# Nanobody substitutions against nucleoside 2-deoxyribosyltransferase

The target was nucleoside 2-deoxyribosyltransferase.

Target sequence: MKKIYISGKITNNANYKADFEAAELALKIAGFQPVNPAEEHLPDGATWADYMRHDIKLLCDCDAIYMLNGWRESAGAKIEHKLARDLGIEIIYEIKKPVYNTEYRHAQYMKNREEINRKARARYRAKCGIKAIKEAE

Starting nanobody, numbered sequentially along the chain: QVQLQESGGGLVQSGGSLRLSCAASRNISNLNGMGWYRQAPGNQRELVASIDSNDTLMYVDSVKGRFTISRDIAENTVYLQMNSLNPEDTAVYYCKGYLLRSSGLYSYWGKGTQVTVSS

Predicted complex (target, then binder):
Amino acid sequence: MKKIYISGKITNNANYKADFEAAELALKIAGFQPVNPAEEHLPDGATWADYMRHDIKLLCDCDAIYMLNGWRESAGAKIEHKLARDLGIEIIYEIKKPVYNTEYRHAQYMKNREEINRKARARYRAKCGIKAIKEAE
Amino acid sequence: QVQLQESGGGLVQSGGSLRLSCAASRNISNLNGMGWYRQAPGNQRELVASIDSNDTLMYVDSVKGRFTISRDIAENTVYLQMNSLNPEDTAVYYCKGYLLRSSGLYSYWGKGTQVTVSS
Repeated sequence: MKKIYISGKITNNANYKADFEAAELALKIAGFQPVNPAEEHLPDGATWADYMRHDIKLLCDCDAIYMLNGWRESAGAKIEHKLARDLGIEIIYEIKKPVYNTEYRHAQYMKNREEINRKARARYRAKCGIKAIKEAE
Repeated sequence: QVQLQESGGGLVQSGGSLRLSCAASRNISNLNGMGWYRQAPGNQRELVASIDSNDTLMYVDSVKGRFTISRDIAENTVYLQMNSLNPEDTAVYYCKGYLLRSSGLYSYWGKGTQVTVSS
């Protein structure tokens, strides 16, 4: 059974436990053995670096890493992603698809059309020299 | 890419039975796992039962002994047999499938089918 480490945003994510638990369930239903680092407990006083070192040990014992949506906003998940790439650990991304039926697809098409138009206007504004301000994480 | 269509919902009296069907547009033997979820008004959508490609089954405690998940590869369909229904089983029931591809684990939902259990 393939062991899969779950990676994603924990810091500044009030729902991280639910997100990691949902991922754990999805991997289990798909026939894999999840490793959920959000359930780990280190002694009081443990630092972010202490947790990262512990989590890296867990990742290195896995066959693959499962990247949750929003992982790019997490310093820890980015470290884990780069380590997995450099070590040849298989990388699997969380992918969510809309429901596929005629009525649902029509409703989703209409919603997506509105978002596509909003994004096109935003891209046009960016092309005209309006710079987005990024915050460091 | 994977289309799922539920059927078999409806109105049933307490103590009754229903069988839900989930027909897939692709060969279900290629899916890594499939499951039934339900959502009652005001609640989150929650797992009811699942089956993976090795026929490993999972059930939540509230349906164990009453519900049975199965699949028919020849008919490309997953079933949920629901026996001894009670009003607390009233919900929209959704089929969900999982497909691992080279770059990601994809999930697909059906439209849902209403199950209503009267007293």

All structures and effects on binding described here were computed predictions, and none was measured.

## Trial 1: p.Gly33Phe

The p.Gly33Phe variant was predicted to bind the target far less tightly than the parent sequence, which at this point was the starting nanobody. Gly33, in CDR1, had only grazed Ile29 and Ala30 on a target helix. With phenylalanine there, the nanobody could not be placed reliably on the target. The ring probably needed more room than the approach to the helix allowed, and Gly33 was kept.

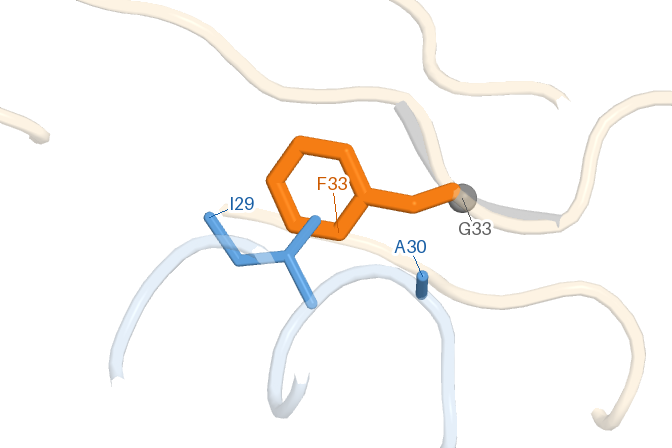
The p.Gly33Phe variant laid onto the parent pose near target Ile29 and Ala30, with the old residue in gray, the new side chain in orange and target residues in blue. These views use one predicted model apiece and draw its polar contacts as dashes; the text goes by what most predictions agree on, which may be fewer bonds.

## Trial 2: p.Asp52Gln

The substitution p.Asp52Gln was likely a wash for predicted binding. In CDR2, Asp52 had rested against Gly31 in a target loop. Glutamine preserved that contact and added a hydrogen bond to the backbone of target Lys28, while binder Leu105 gained contact with target Ala30. These additions brought no net benefit, and the negative charge appeared dispensable. The parent sequence retained Asp52.

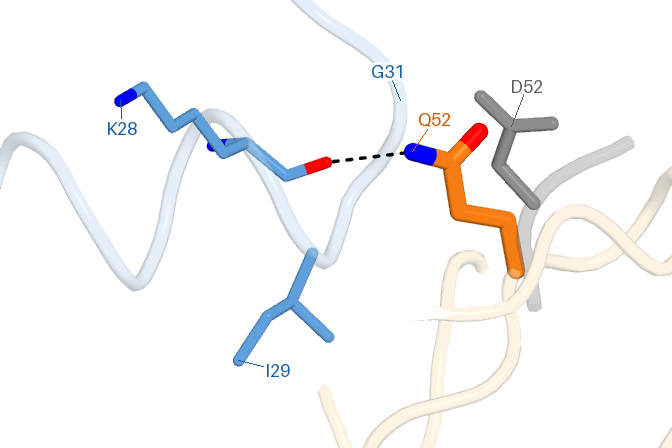
The p.Asp52Gln substitution with target Lys28, Ile29 and Gly31.

## Trial 3: p.Tyr98Lys

The binder received p.Tyr98Lys, and the predicted outcome for binding was a steep decline. Tyr98, in CDR3, had lain against Ala26 and Ile29 of the target helix, whereas the lysine variant had no dependable bound arrangement. Replacing a broad aromatic ring with a flexible, charged chain presumably left this nonpolar patch without a suitable partner. Tyr98 stayed.

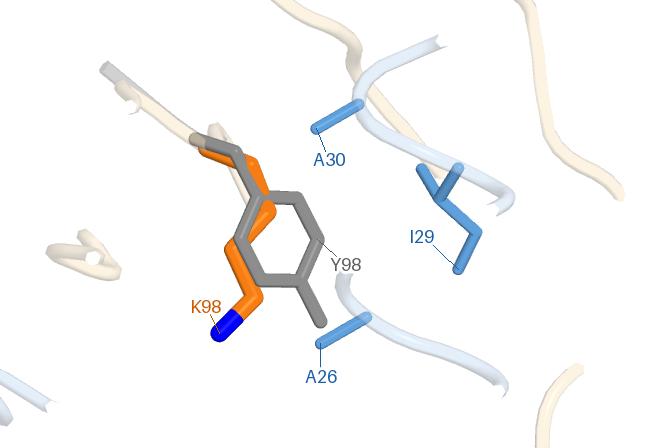
The p.Tyr98Lys variant laid onto the parent pose, with target Ala26, Ile29 and Ala30.

## Trial 4: p.Ser53Arg

Against the parent sequence, p.Ser53Arg won on predicted binding. Neither serine nor arginine at this CDR2 position made lasting contact with the target, so the contacts did not explain the gain. An indirect effect of the added positive charge was possible but not established. The substitution was carried forward into the parent sequence.

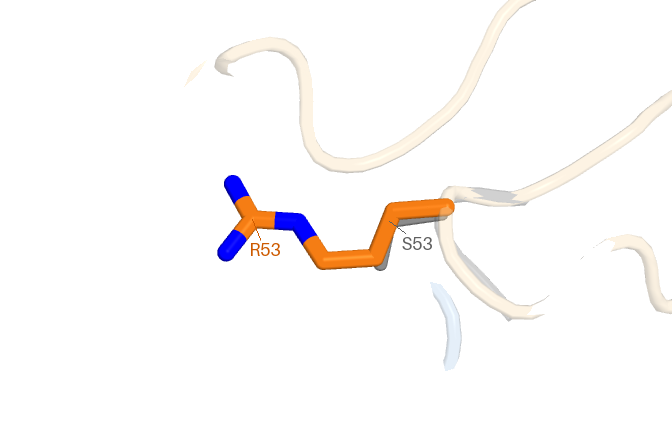
The p.Ser53Arg site, with the previous binder laid onto the new pose and no target residue near enough to draw.

## Trial 5: p.Arg101Lys

The p.Arg101Lys variant was expected to associate with the target about as readily as the parent sequence. In the parent, Arg101 of CDR3 had touched Ala136 near the target's C-terminus and hydrogen-bonded to its backbone. Lysine kept the positive charge but held no persistent contact, and the binder shifted. The link to Ala136 therefore seemed to contribute little. Arg101 was retained.

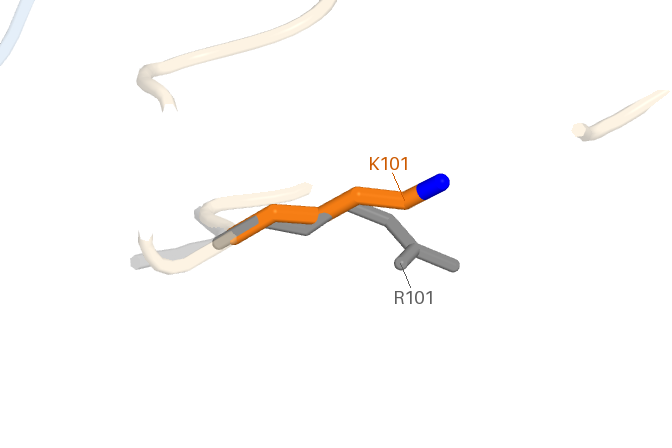
The p.Arg101Lys site, with the previous binder laid onto the new pose and no target residue within drawing range.

## Trial 6: p.Arg26Lys

The computed effect of p.Arg26Lys on binding, judged against the parent sequence, was neutral. Arg26, in CDR1, had leaned on Glu137, the last residue of the target. Lysine found no steady partner, and the pose moved. Although arginine and glutamate carry complementary charges, chain ends are often mobile, which may have made this contact cheap to lose. The substitution was not adopted.

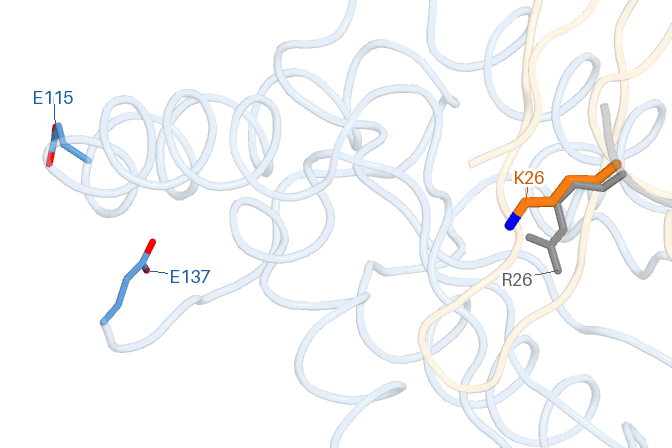
The p.Arg26Lys substitution with target Glu115 and Glu137.

## Trial 7: p.Leu105Val

The complex with the p.Leu105Val variant was predicted to be about as tight as that with the parent sequence. Leu105, in CDR3, had packed against target Tyr66 and formed backbone hydrogen bonds with target Tyr93 and Ile95. The shorter, beta-branched valine instead met target Ile29 in a different binding arrangement. The tie thus compared distinct poses and did not show that valine could fill the role of leucine. Leu105 remained.

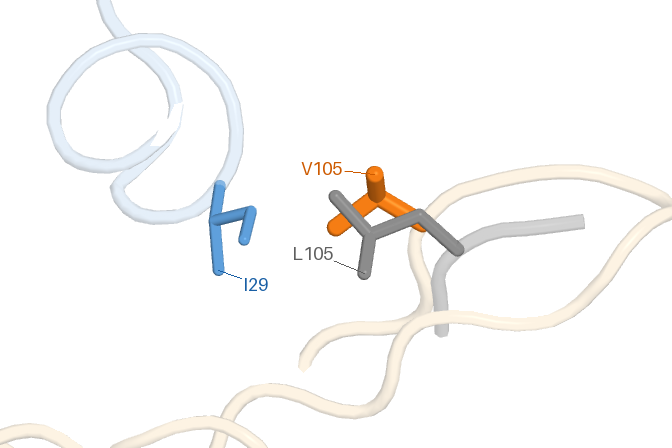
The p.Leu105Val substitution with target Ile29, the previous binder laid onto the new pose.

## Trial 8: p.Ser107Gly

The substitution p.Ser107Gly made little difference to predicted binding. Ser107, in CDR3, had only brushed target Ile95 and Lys97. Glycine had no sustained contact, and the binder moved somewhat. The serine side chain apparently supplied little at this edge of the interface, but removing it offered no advantage, so the parent sequence was unchanged.

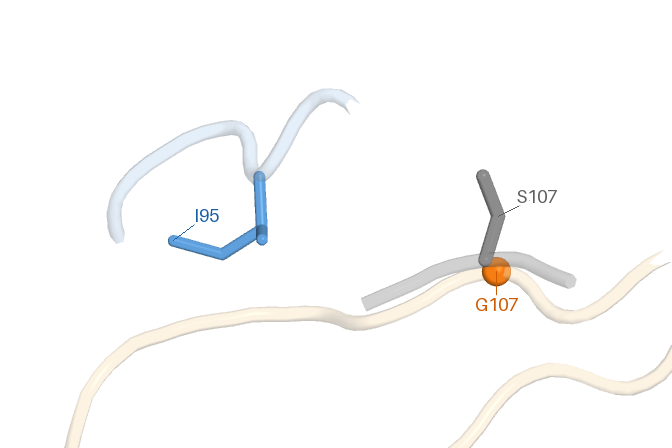
The p.Ser107Gly substitution with target Ile95.

## Trial 9: p.Ser50Asp

The change p.Ser50Asp was made to the binder, and predicted binding fell sharply. Ser50, in CDR2, had sat directly against target Ile29. With aspartate, no credible docking emerged. A carboxylate is costly to strip of water, and an isoleucine side chain offers it no compensating interaction, which may have accounted for the loss. Ser50 was kept.

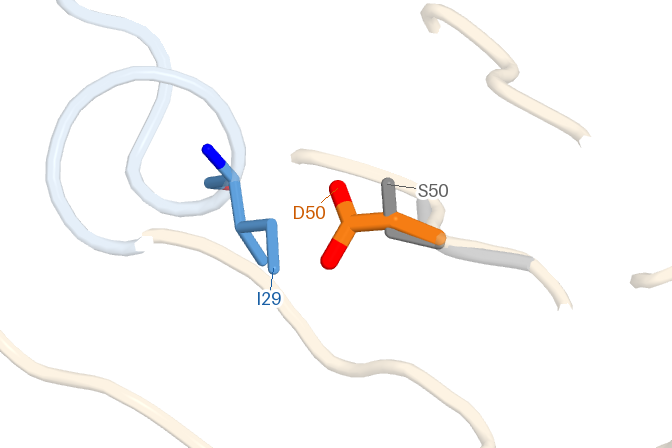
The p.Ser50Asp variant laid onto the parent pose, with target Ile29.

## Trial 10: p.Asp52Arg

Against the parent sequence, p.Asp52Arg lost on predicted binding. Where Asp52 had touched target Gly31, arginine hydrogen-bonded to the backbone of target Ala22, lay against Ala26 and formed a salt bridge with Glu94. The binder shifted, however, separating its Leu47 from target Ile29 and its Met58 from target Lys28.

Since glutamine had been tolerated here, removal of the acid was an unlikely cause. More plausibly, the new interactions of the long arginine did not repay the lost packing on the helix. Asp52 stayed.

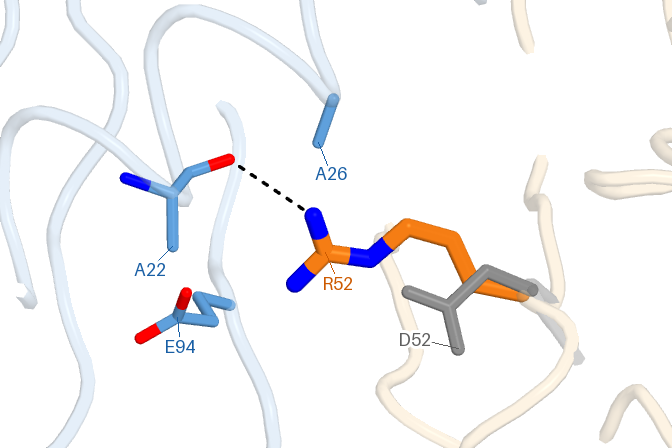
The p.Asp52Arg substitution with target Ala22, Ala26 and Glu94, the previous binder laid onto the new pose.

## Trial 11: p.Gly33Ser

The p.Gly33Ser variant was expected to associate far less readily than the parent sequence. The light contact of Gly33 with target Ile29 and Ala30 gave way to a complex with no well-defined placement. As with phenylalanine, the loss was large, which suggested that even a small side chain crowded the helix or disturbed a backbone shape favored by glycine. The substitution was discarded.

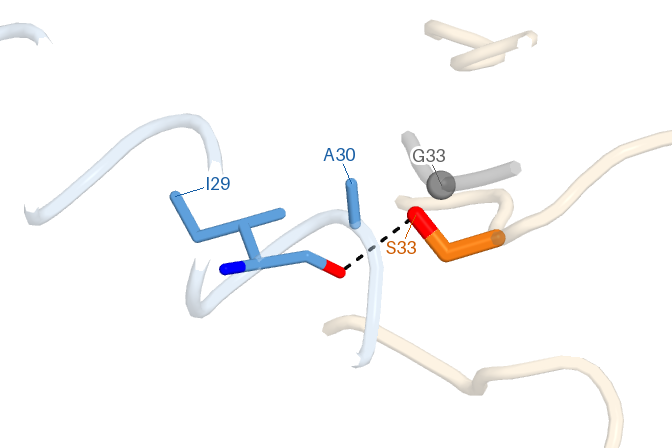
The p.Gly33Ser substitution with target Ile29 and Ala30.

## Trial 12: p.Ser103Gly

The substitution p.Ser103Gly was predicted to be an improvement. Ser103, in CDR3, had made only glancing contact with target Tyr93 and Ile95. Glycine formed a main-chain hydrogen bond with the backbone of Tyr93, in a target strand. Its greater conformational freedom probably let the loop settle alongside that strand. Gly103 joined Arg53 in the parent sequence.

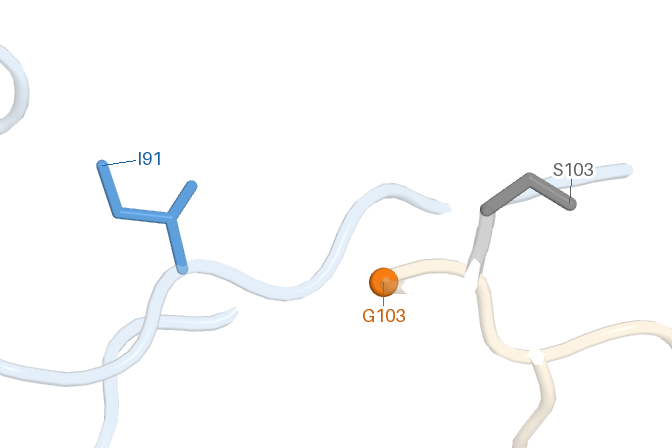
The p.Ser103Gly substitution with target Ile91.

## Trial 13: p.Gly33Leu

The complex with the p.Gly33Leu variant was modelled as far weaker than that with the parent sequence. Leucine pressed against target Ile29 and Ala30, which glycine had scarcely reached, but the nanobody adopted a different pose. Aromatic, small polar and aliphatic replacements had now all fared badly, implying that the absence of a side chain mattered more than a chemical match to the helix. Gly33 was retained.

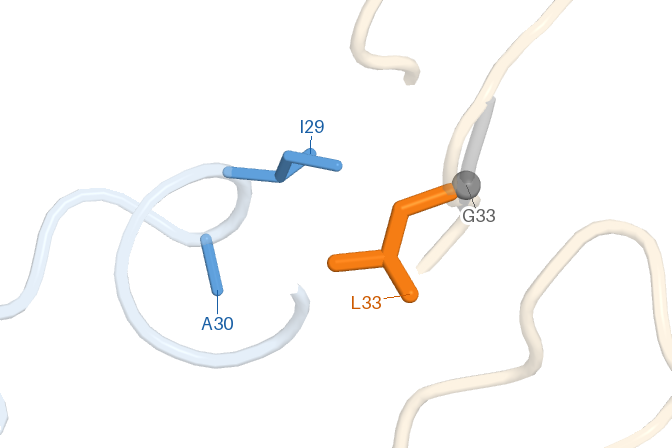
The p.Gly33Leu substitution with target Ile29 and Ala30, the previous binder laid onto the new pose.

## Trial 14: p.Gly104Ile

The predicted effect of p.Gly104Ile on binding, judged against the parent sequence, was an improvement. Gly104, in CDR3, had skimmed target Ile92, Tyr93 and Ile95, whereas isoleucine packed against Ile95. Elsewhere, binder Leu105 lost its backbone hydrogen bond to target Ile95, and binder Tyr108 lost contact with target Lys97. The new hydrophobic pairing appeared to outweigh those losses, and Ile104 was carried forward.

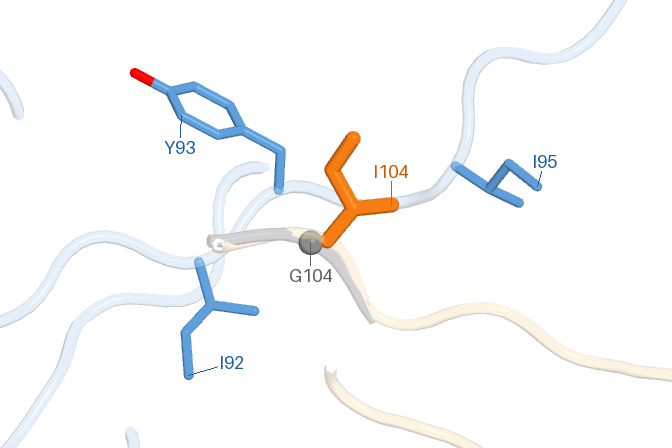
The p.Gly104Ile substitution with target Ile92, Tyr93 and Ile95.

## Trial 15: p.Ser50Asn

The binder was given p.Ser50Asn, and the outcome was a large decline in computed binding. Like serine, asparagine touched target Ile29, and it added a hydrogen bond to that residue's backbone. Yet the pose shifted, with binder Leu47 losing target Leu25 and binder Met58 losing target Ile29.

Because neutral asparagine and charged aspartate both did poorly, charge alone could not explain the pattern. A polar group larger than serine probably fitted badly beside the helix. Ser50 remained.

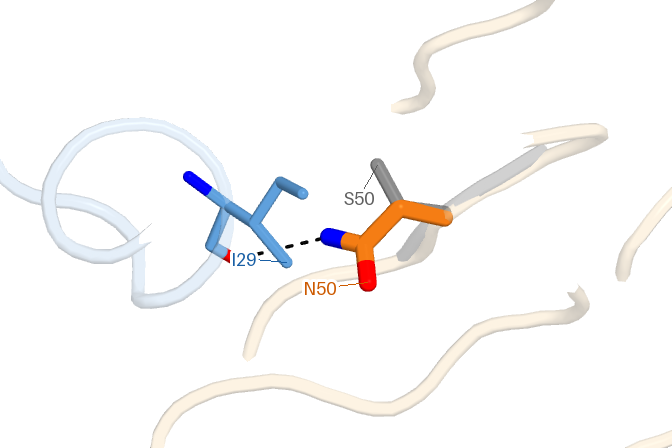
The p.Ser50Asn substitution with target Ile29, the previous binder laid onto the new pose.

## Trial 16: p.Asn32Ser

Against the parent sequence, p.Asn32Ser came out behind on predicted binding. Both asparagine and serine at this CDR1 position rested on target Ala30, so the contacts left the decline unexplained. The longer amide may have filled the space better or supported the shape of the loop. Asn32 was kept.

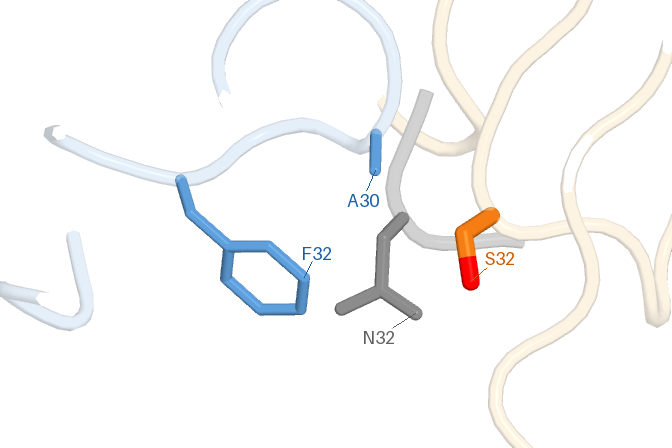
The p.Asn32Ser substitution with target Ala30 and Phe32.

## Final design

The best design combined p.Ser53Arg, p.Ser103Gly and p.Gly104Ile. It was predicted to bind far better than the starting nanobody, and its interface was modelled with confidence.

Final sequence: QVQLQESGGGLVQSGGSLRLSCAASRNISNLNGMGWYRQAPGNQRELVASIDRNDTLMYVDSVKGRFTISRDIAENTVYLQMNSLNPEDTAVYYCKGYLLRSGILYSYWGKGTQVTVSS

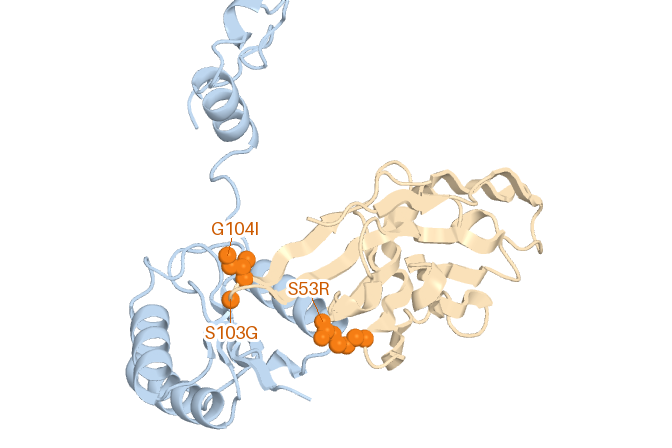
The whole final complex, with the target in pale blue, the binder in pale orange and the side chains that differ from the start as orange spheres.

## What the predictions favored

The predictions favored a close, largely nonpolar fit around the target helix from Leu25 to Ala30, centered on Ile29. In the final design, binder Tyr37, Leu47, Ser50, Met58 and Tyr98 surrounded that isoleucine, while Asn32 met target Ala30 and Asp52 met target Gly31. Among the binder residues compared, the preferences were glycine at 33, a small serine at 50, an aromatic ring at 98 and asparagine at 32. Position 52 accepted aspartate or glutamine. Tyr37, Leu47 and Met58 were never varied, so their roles were inferred from contacts.

At the neighboring target strands and loop, the predictions favored backbone pairing supported by hydrophobic side chains. Binder Gly103 and Leu105 hydrogen-bonded to the backbone of target Tyr93, and Leu105 also lay against target Tyr66. Binder Leu100 covered target Ile92, and Ile104 and Tyr106 covered target Ile95. Flexible glycine was preferred at 103 and bulky isoleucine at 104. Arginine at 53 also helped, despite having no steady target contact.

The predictions disfavored a side chain at binder position 33, larger polar residues at 50, lysine at 98 and arginine at 52. Contacts with the target's C-terminus appeared to matter little, and new hydrogen bonds or salt bridges did not pay when they came with a loss of packing around target Ile29.